Shaping a nanobody against an addiction module antitoxin

The target is an addiction module antitoxin from Pseudomonadota, possibly just one domain of the protein.

Target sequence: MNEPLLDYDPASALRDPQAIALFMADAFETGDAGYIAKALGVVARAKGMTELAHETGLSREQLYRSFSEKGNPTLKTLLAVMRALGLDMTARVHGAS

The site is a largely helical surface that mixes hydrophobic and charged side chains. The binder is a 121-residue nanobody, numbered sequentially along its chain and not by an antibody scheme.

Starting design: QVQLQESGGGLVQAGGSLRLSCAASGTLSEFNVMGWYRQAPGKEREFVAAISRLGHTKYADSVKGRFTISRDNAKNTVYLQMNSLKPEDTAVYYCAVINFYLGGGSTTDYWGQGTQVTVSS

The predicted pose of the binder on its target:
């Protein structure tokens, strides 16, 4: 089986929403906005930046800048991207196990 | 590169228990997800359970309450405790590790060879 260069592989665990959600949960736990933005960038590149740009209505340049270490996406941008990645946002009490 | 060694499969009667282990050798990224997938004869591979490096977990609905995933980060080993086994749980169980490389913006997944779990009625 040829591994595609592209960010999509139907047999790959990378496309499993559960694995993506778990990775992002670890990223959010850091509480570091730049780190979180960078982590979303990893997932976005795995899905495909062109497809993500289409689904969110953002340019590829806007997505790249938003997901850089210095990025500071608006809440609307964050939510649009998370929804396009198949992720929901929720909250829990800090320190709860 | 990462190599995965599964163990703990076998034959068990319905209602019984098994514990699968998977040790990862090589270098794991700072953030990674370890998990278990399974494939029954004639079916597609399906998600069973996964755990993040910091301990967040997800389970397939079909195994919730019966299976428990855990990991030992010092040993880079993931475990699947399977209780109340049913014949429907019969499958080859595959260990998977997904490395997330924030520095380069890439991800890589690794798969084990699989271990057979057979649950007789």
């Amino acid at each position: 089986m040829n591994e595609p260069l592209l960010d999509y592989d139907p047999a790959s665990a990378l496309r499993d929403p559960q694995a993506i959600a778990l990775f992002m949960a670890d990223a959010f736990e850091t509480g570091d906005a730049g780190y979180i933005a960078k982590a979303l960038g990893v997932v976005a590149r795995a899905k495909g930046m062109t497809e993500l740009a289409h689904e969110t209505g953002l340019s590829r340049e806007q997505l790249y800048r938003s997901f850089s270490e210095k990025g500071n996406p608006t809440l609307k941008t964050l939510l649009a991207v998370m929804r396009a990645l198949g992720l929901d946002m929720t909250a829990r009490v800090h320190g709860a196990s | 590169q990462v190599q995965l060694q599964e163990s703990g499969g076998g034959l068990v009667q319905a209602g019984g228990s098994l514990r699968l282990s998977c040790a990862a050798s090589g270098t794991l990224s700072e953030f990674n997800v370890m998990g278990w997938y399974r494939q029954a004869p004639g079916k597609e591979r399906e998600f069973v359970a996964a755990i993040s490096r910091l301990g967040h977990t997800k389970y397939a609905d079909s195994v919730k309450g019966r299976f428990t995933i855990s990991r030992d980060n010092a040993k880079n080993t993931v475990y699947l405790q399977m209780n109340s086994l049913k014949p429907e749980d019969t499958a080859v169980y595959y260990c998977a590790v997904i490395n997330f490389y924030l520095g380069g913006g890439s991800t890589t997944d690794y798969w084990g060879q699989g271990t057979q779990v057979t649950v007789s009625s």

Initially, the binder's CDR1 loop lies near the target's Phe23 and Tyr35, CDR2 meets Leu22, Asp26 and Glu29, and CDR3 reaches from Leu14 to Val42. Every structure and outcome here is computed, and none is measured. Each variant is built on the best design so far and compared with it, and swaps are always in the binder.

The first variant changes isoleucine 98 to valine and phenylalanine 100 to leucine in CDR3. Ile98 rests on the target's Ala13 and Leu14, and Phe100 on its Phe23. Is recognition compromised? No, predicted recognition is about the same, and the starting design stays. Both new side chains touch the target's Phe23, and Leu100 reaches Val42, but binder residues 31 and 102 lose Phe23. Hydrophobic contact seems merely redistributed.

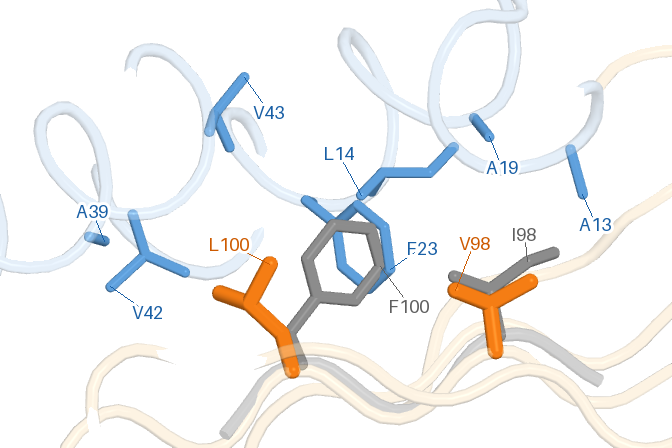
Isoleucine 98 to valine and phenylalanine 100 to leucine near the target's Leu14, Phe23 and Val42, with old side chains gray, new ones orange and target residues blue. The close-ups each come from a single predicted structure, whose polar contacts are dashed; the discussion ignores those that don't recur across predictions.

Next, phenylalanine 100 to leucine comes with alanine 50 to valine, at a CDR2 position that grazes the target's Leu22. Which way does affinity shift? Downward, by prediction, and the variant is set aside. No reliable binding arrangement emerges. Since Leu100 was tolerated before, crowding by the branched Val50 is a reasonable but unproven suspect.

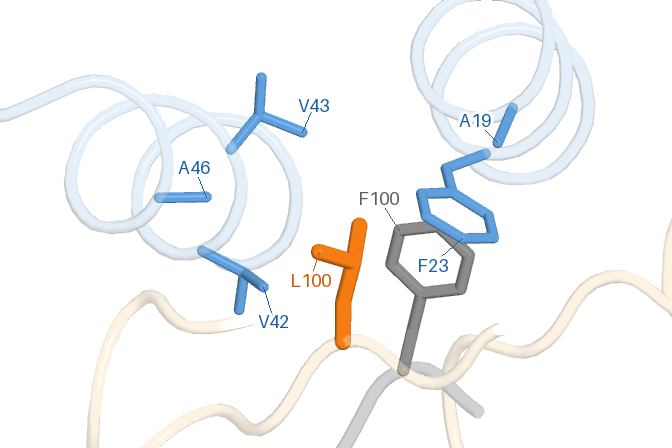
Phenylalanine 100 to leucine beside the target's Phe23 and Val42.

Now take phenylalanine 31 to tyrosine, serine 52 to glycine and serine 106 to phenylalanine. Phe31 lies against the target's Phe23, Asp26, Thr30 and Tyr35, Ser52 touches Leu22 and hydrogen-bonds to Asp26, and Ser106 brushes Val42. Tighter or looser? Looser, as modelled, so nothing is kept. The complex is too uncertain to read, though glycine necessarily lacks the hydroxyl that serine offers the target's Asp26.

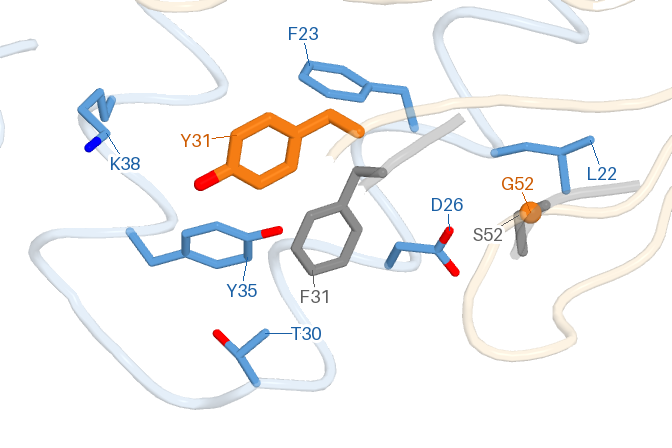
Phenylalanine 31 to tyrosine and serine 52 to glycine near the target's Phe23, Asp26 and Tyr35.

Another variant pairs phenylalanine 31 to lysine, beside the target's Phe23 and Tyr35, with isoleucine 98 to leucine, beside its Ala13 and Leu14. Would dropping it mean missing a better binder? No, predicted binding is about equal, and it is dropped. Lys31 keeps both aromatic neighbours and hydrogen-bonds to the target's Tyr35, while Leu98 holds Leu14. Position 31 apparently need not be aromatic.

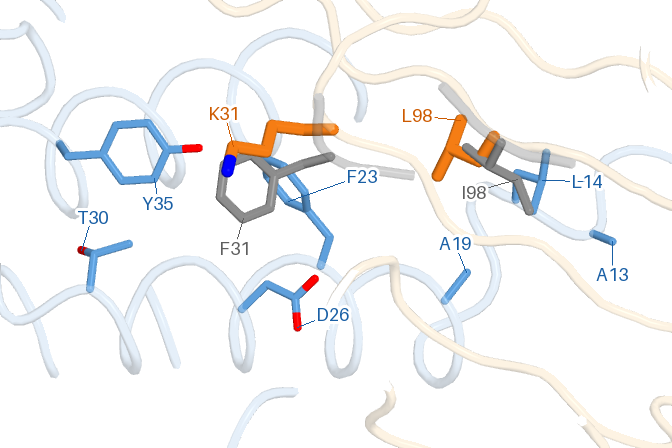
Phenylalanine 31 to lysine and isoleucine 98 to leucine with the target's Leu14, Phe23 and Tyr35.

In CDR2, consider arginine 53 to serine, leucine 54 to isoleucine and histidine 56 to arginine. The backbones of Arg53 and Leu54 hydrogen-bond to the target's Asp26, Leu54 leans on Asp26 and Glu29, and His56 touches Ala25 and bonds to Glu29. How does binding change? It is predicted to erode, and the starting design stays. Arg56 forms salt bridges with both acids but approaches the target's Arg92, while Ile54 loses the backbone bond and the Glu29 contact. Repulsion and a poorer loop fit may outweigh the bridges.

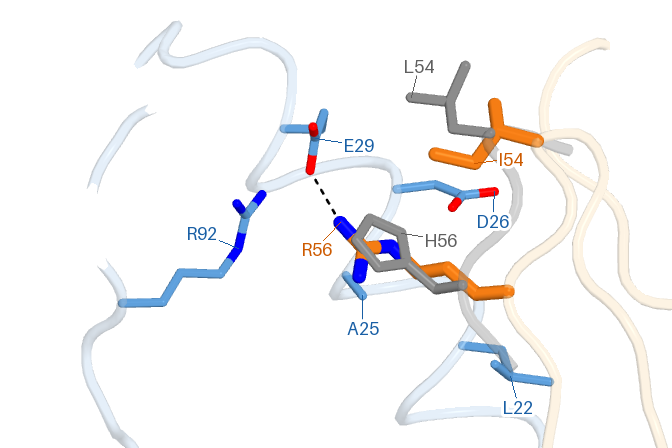
Leucine 54 to isoleucine and histidine 56 to arginine near the target's Asp26, Glu29 and Arg92.

The next swaps are lysine 58 to leucine, phenylalanine 100 to tyrosine and aspartate 109 to alanine. Lys58 lies on the target's Gln18 and Leu22, Phe100 on Phe23, and Asp109 skims Ser12 and Ala13. What is the impact on binding strength? Essentially none is predicted, so none of them is kept. Leu58 preserves lysine's contacts, Tyr100 adds the target's Val42 and Ala109 meets Leu14. The contacts do not explain why this brings no gain.

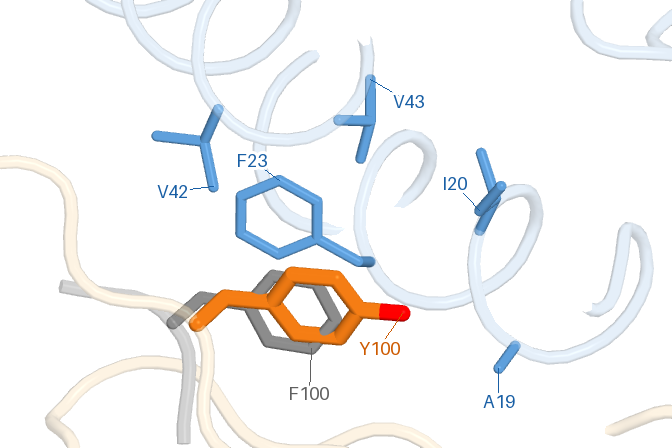
Phenylalanine 100 to tyrosine beside the target's Phe23 and Val42.

Phenylalanine 100 to tyrosine, over the target's Phe23, returns with glycine 105 to asparagine, a CDR3 position just within reach of its Val42 and Arg45. Does recognition suffer? No, predicted recognition improves, and both swaps carry forward. Tyr100 again spans the target's Phe23 and Val42, while Asn105 hydrogen-bonds to its Lys38 and rests against its Arg45. A neutral amide plausibly suits this basic edge, although neither swap is tested alone.

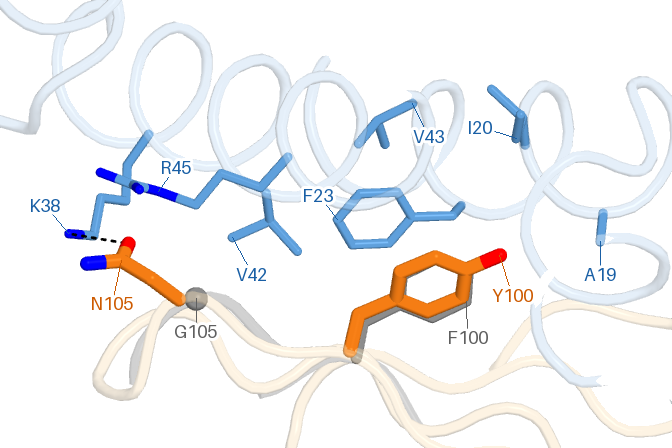
Phenylalanine 100 to tyrosine and glycine 105 to asparagine with the target's Phe23, Lys38, Val42 and Arg45.

Now come leucine 54 to isoleucine, beside the target's Asp26 and Glu29, and leucine 102 to histidine, in CDR3 among its Phe23, Tyr35, Lys38, Ala39 and Val42. In which direction does affinity move? Predicted affinity falls steeply, and the variant is discarded. It yields no dependable complex. A polar ring may fit badly in the largely hydrophobic pocket around position 102, but Ile54 could contribute too.

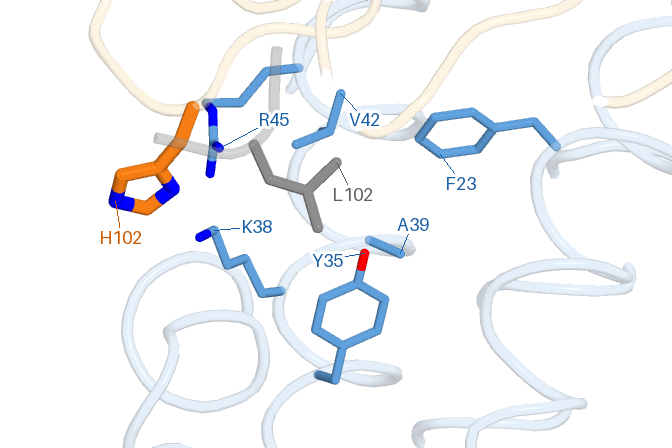
Leucine 102 to histidine among the target's Phe23, Tyr35, Lys38 and Val42.

Consider glutamate 30 to valine in CDR1 and threonine 107 to leucine in CDR3. The binder's Glu30 now hydrogen-bonds to the target's Tyr35, and Thr107 lightly touches Leu14, Val42 and Ala46. Is this a tighter or a looser binder? Looser, in the prediction, so neither swap stays. Leu107 settles against the target's Leu14 and Val42, but Val30 makes no consistent contact. The lost hydrogen bond may cost more than the packing returns.

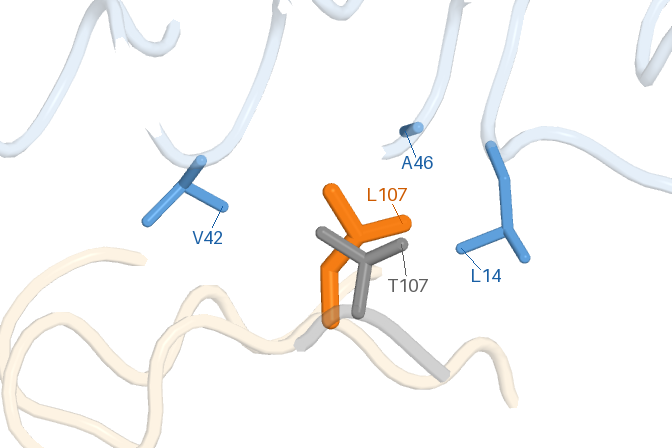
Threonine 107 to leucine near the target's Leu14, Val42 and Ala46.

The following variant has histidine 56 to isoleucine, tyrosine 100 to valine and serine 106 to tyrosine. His56 touches the target's Ala25 and bonds to Glu29, Tyr100 covers Phe23 and Val42, and Ser106 grazes Val42. Would skipping it forfeit a better binder? No, predicted binding declines sharply, and it is left behind. Its placement is unreliable. Isoleucine cannot replace histidine's hydrogen bond, but any of the three swaps could be responsible.

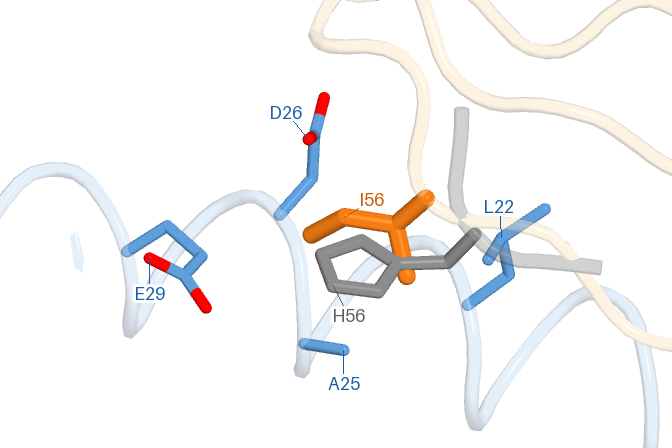
Histidine 56 to isoleucine near the target's Ala25 and Glu29.

Next are phenylalanine 31 to glutamine, against the target's Phe23, Asp26, Thr30 and Tyr35, and threonine 107 to valine, loosely facing its Leu14, Val42 and Ala46. What happens to binding? It gets a predicted boost, and both swaps are kept. Gln31 retains the target's Phe23 and Tyr35 and hydrogen-bonds to the latter. Val107 packs against all three of its neighbours, probably because trading a hydroxyl for a methyl suits a nonpolar patch. The two share the credit.

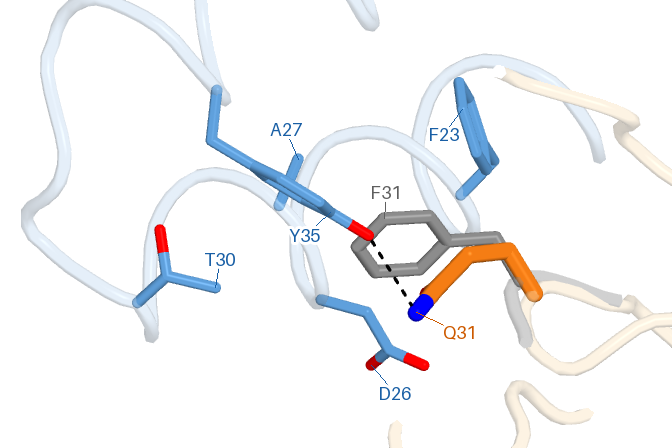
Phenylalanine 31 to glutamine beside the target's Phe23 and Tyr35.

Now try serine 52 to asparagine, leucine 54 to aspartate and tyrosine 101 to arginine. Ser52 and the Leu54 backbone both bond to the target's Asp26, while Tyr101 only skims Val42. How is binding strength affected? It decreases greatly in the prediction, and nothing carries over. No trustworthy complex forms in the model. Asp54 would bring negative charge beside the target's Asp26 and Glu29, making repulsion one likely factor.

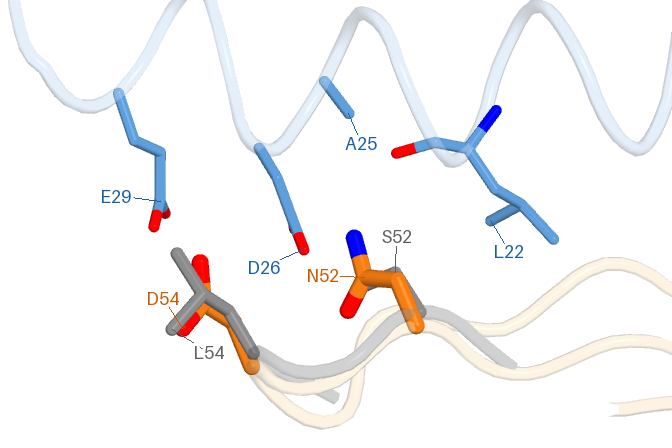
Serine 52 to asparagine and leucine 54 to aspartate, laid onto the earlier design's pose near the target's Asp26 and Glu29.

Another set is leucine 54 to phenylalanine, leucine 102 to methionine and serine 106 to alanine. Leu54 lies on the target's Asp26 and Glu29, Leu102 on Phe23, Tyr35, Lys38 and Val42, and Ser106 near Val42. Is recognition compromised? No, predicted recognition barely changes, and the best design so far stands. Phe54 keeps leucine's contacts, and Ala106 stays peripheral. Met102 trades the target's Val42 for Ala39 and bonds through its backbone to Lys38. Positions 54 and 102 seem to accept some other hydrophobic shapes.

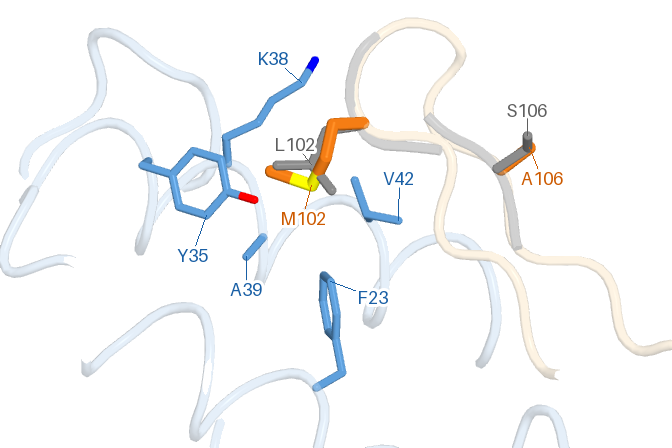
Leucine 102 to methionine and serine 106 to alanine near the target's Phe23, Tyr35, Lys38 and Val42.

Back in CDR2, take isoleucine 51 to leucine, histidine 56 to asparagine and lysine 58 to threonine. Ile51 grazes the target's Leu22, Lys58 rests on it, and His56 meets Ala25 and Glu29. Does affinity rise or fall? It is predicted to fall, so these swaps go. Asn56 bonds to the target's Asp26 and Glu29, and Thr58 to Gln18, but the Ala25 contact disappears, as do the hydrogen bonds from the binder's Gln31 and Asn105. Local gains may be paid for across the interface.

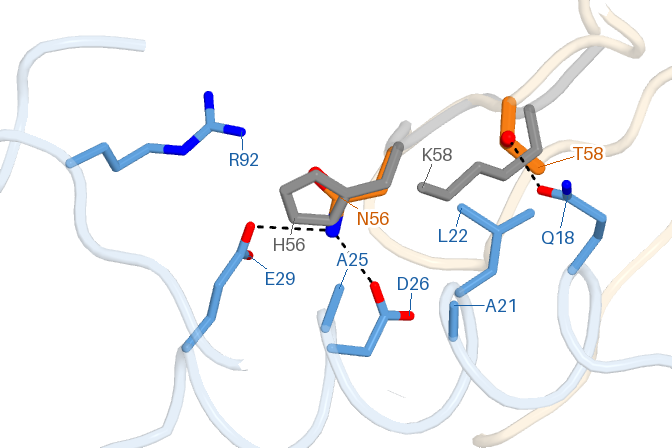
Histidine 56 to asparagine and lysine 58 to threonine with the target's Gln18, Leu22, Asp26 and Glu29.

Then come leucine 54 to glutamate, asparagine 105 to phenylalanine and serine 106 to alanine. Leu54 faces the target's two acids, Asn105 its Lys38 and Arg45, and Ser106 its Val42. Tighter or looser? Much looser, by prediction, and the variant is dropped. The model cannot place it with confidence. Ala106 was tolerated earlier, so suspicion falls on another acid at position 54 and the loss of the amide at 105.

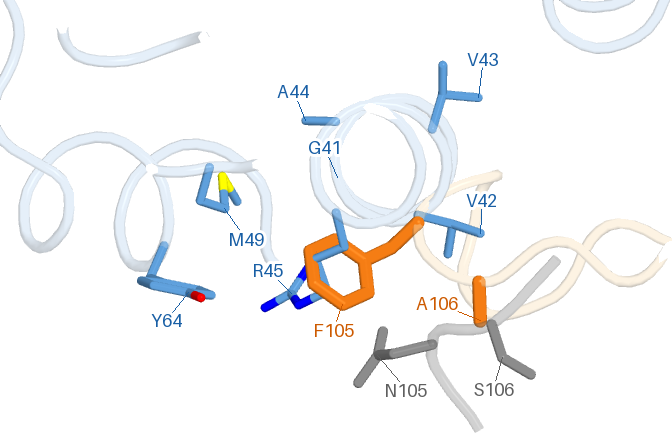
Asparagine 105 to phenylalanine and serine 106 to alanine, laid onto the earlier design's pose near the target's Val42 and Arg45.

Consider lysine 58 to arginine, isoleucine 98 to leucine and aspartate 109 to valine. Here Lys58 touches the target's Leu22, Ile98 touches Ala13, and Asp109 bonds to the Ala13 backbone while lying on Leu14. Would leaving this variant out mean missing a better binder? Yes, it is predicted to bind better, and all three swaps carry forward. Arg58 adds a hydrogen bond to the target's Gln18, and Leu98 and Val109 both cover Leu14. The binder's framework Trp111 and Arg45 gain contacts with the target's Pro10 and Tyr8, respectively. A more hydrophobic cover for Leu14 may help, though no swap is isolated.

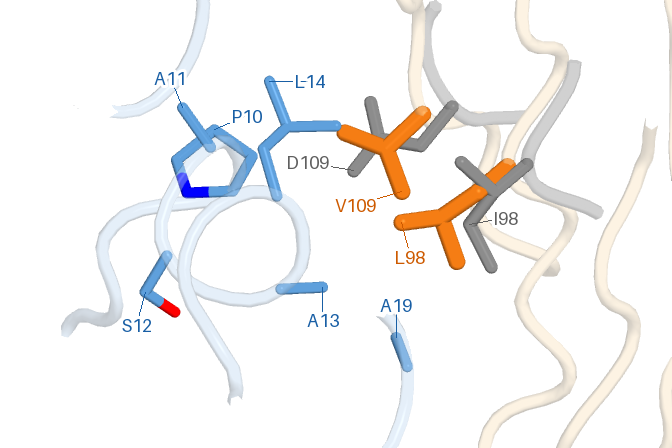
Isoleucine 98 to leucine and aspartate 109 to valine near the target's Pro10, Ala13 and Leu14.

Now pair leucine 54 to isoleucine, at the target's Asp26 and Glu29, with tyrosine 100 to valine, over its Phe23. How does binding respond? Predicted binding weakens, and neither swap is kept. Ile54 retains its contacts and Val100 touches the target's Phe23 and Val42, but the binder's Leu98 loses Leu14 and its Leu102 loses Phe23. Side chains that branch close to the backbone may subtly reshape these loops.

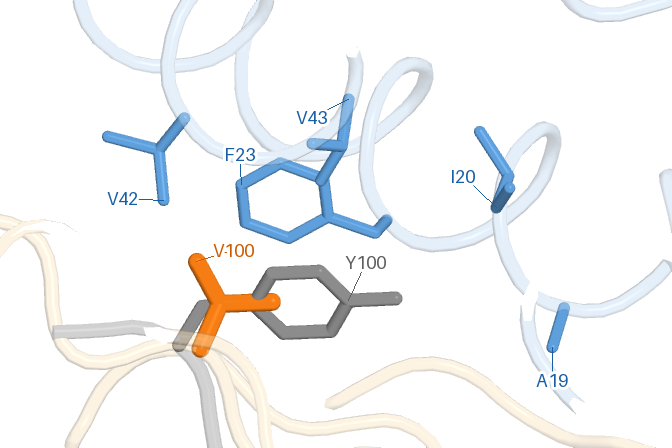
Tyrosine 100 to valine beside the target's Phe23 and Val42.

The best design overall carries Gln31, Arg58, Leu98, Tyr100, Asn105, Val107 and Val109. It has a confidently modelled interface and is predicted to bind far better than the start.

Final sequence: QVQLQESGGGLVQAGGSLRLSCAASGTLSEQNVMGWYRQAPGKEREFVAAISRLGHTRYADSVKGRFTISRDNAKNTVYLQMNSLKPEDTAVYYCAVLNYYLGGNSVTVYWGQGTQVTVSS

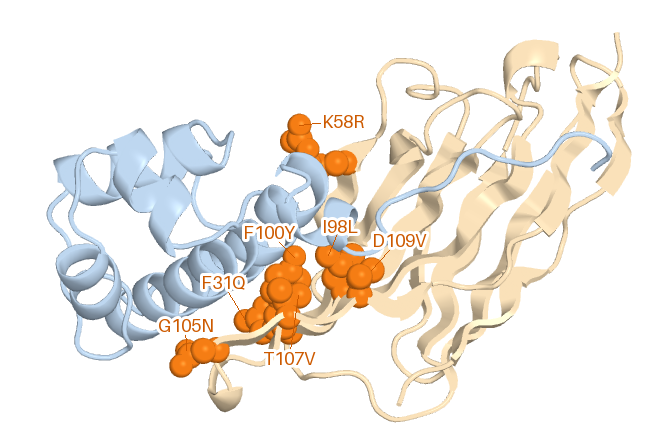
The whole final complex, with the target pale blue, the binder pale orange and side chains that differ from the start as orange spheres.

The predictions favor hydrophobic cover for the target's Leu14 and Phe23, supplied by the binder's Leu98, Val107 and Val109 and by Tyr100 and Leu102, with methionine tolerated at 102. Around this core they favor hydrogen-bonding side chains: Gln31 for the target's Tyr35, Asn105 for Lys38 and Arg58 for Gln18. At the target's Asp26 and Glu29, they favor keeping the binder's Ser52 and His56 and the backbone bonds from 53 and 54, with leucine or phenylalanine at 54.

They disfavor variants with an acid or isoleucine at binder position 54, valine at 100, histidine at 102, a large aromatic at 105 or 106, or any tested replacement at 52 or 56. Because those swaps all came with others, these cautions remain inferences.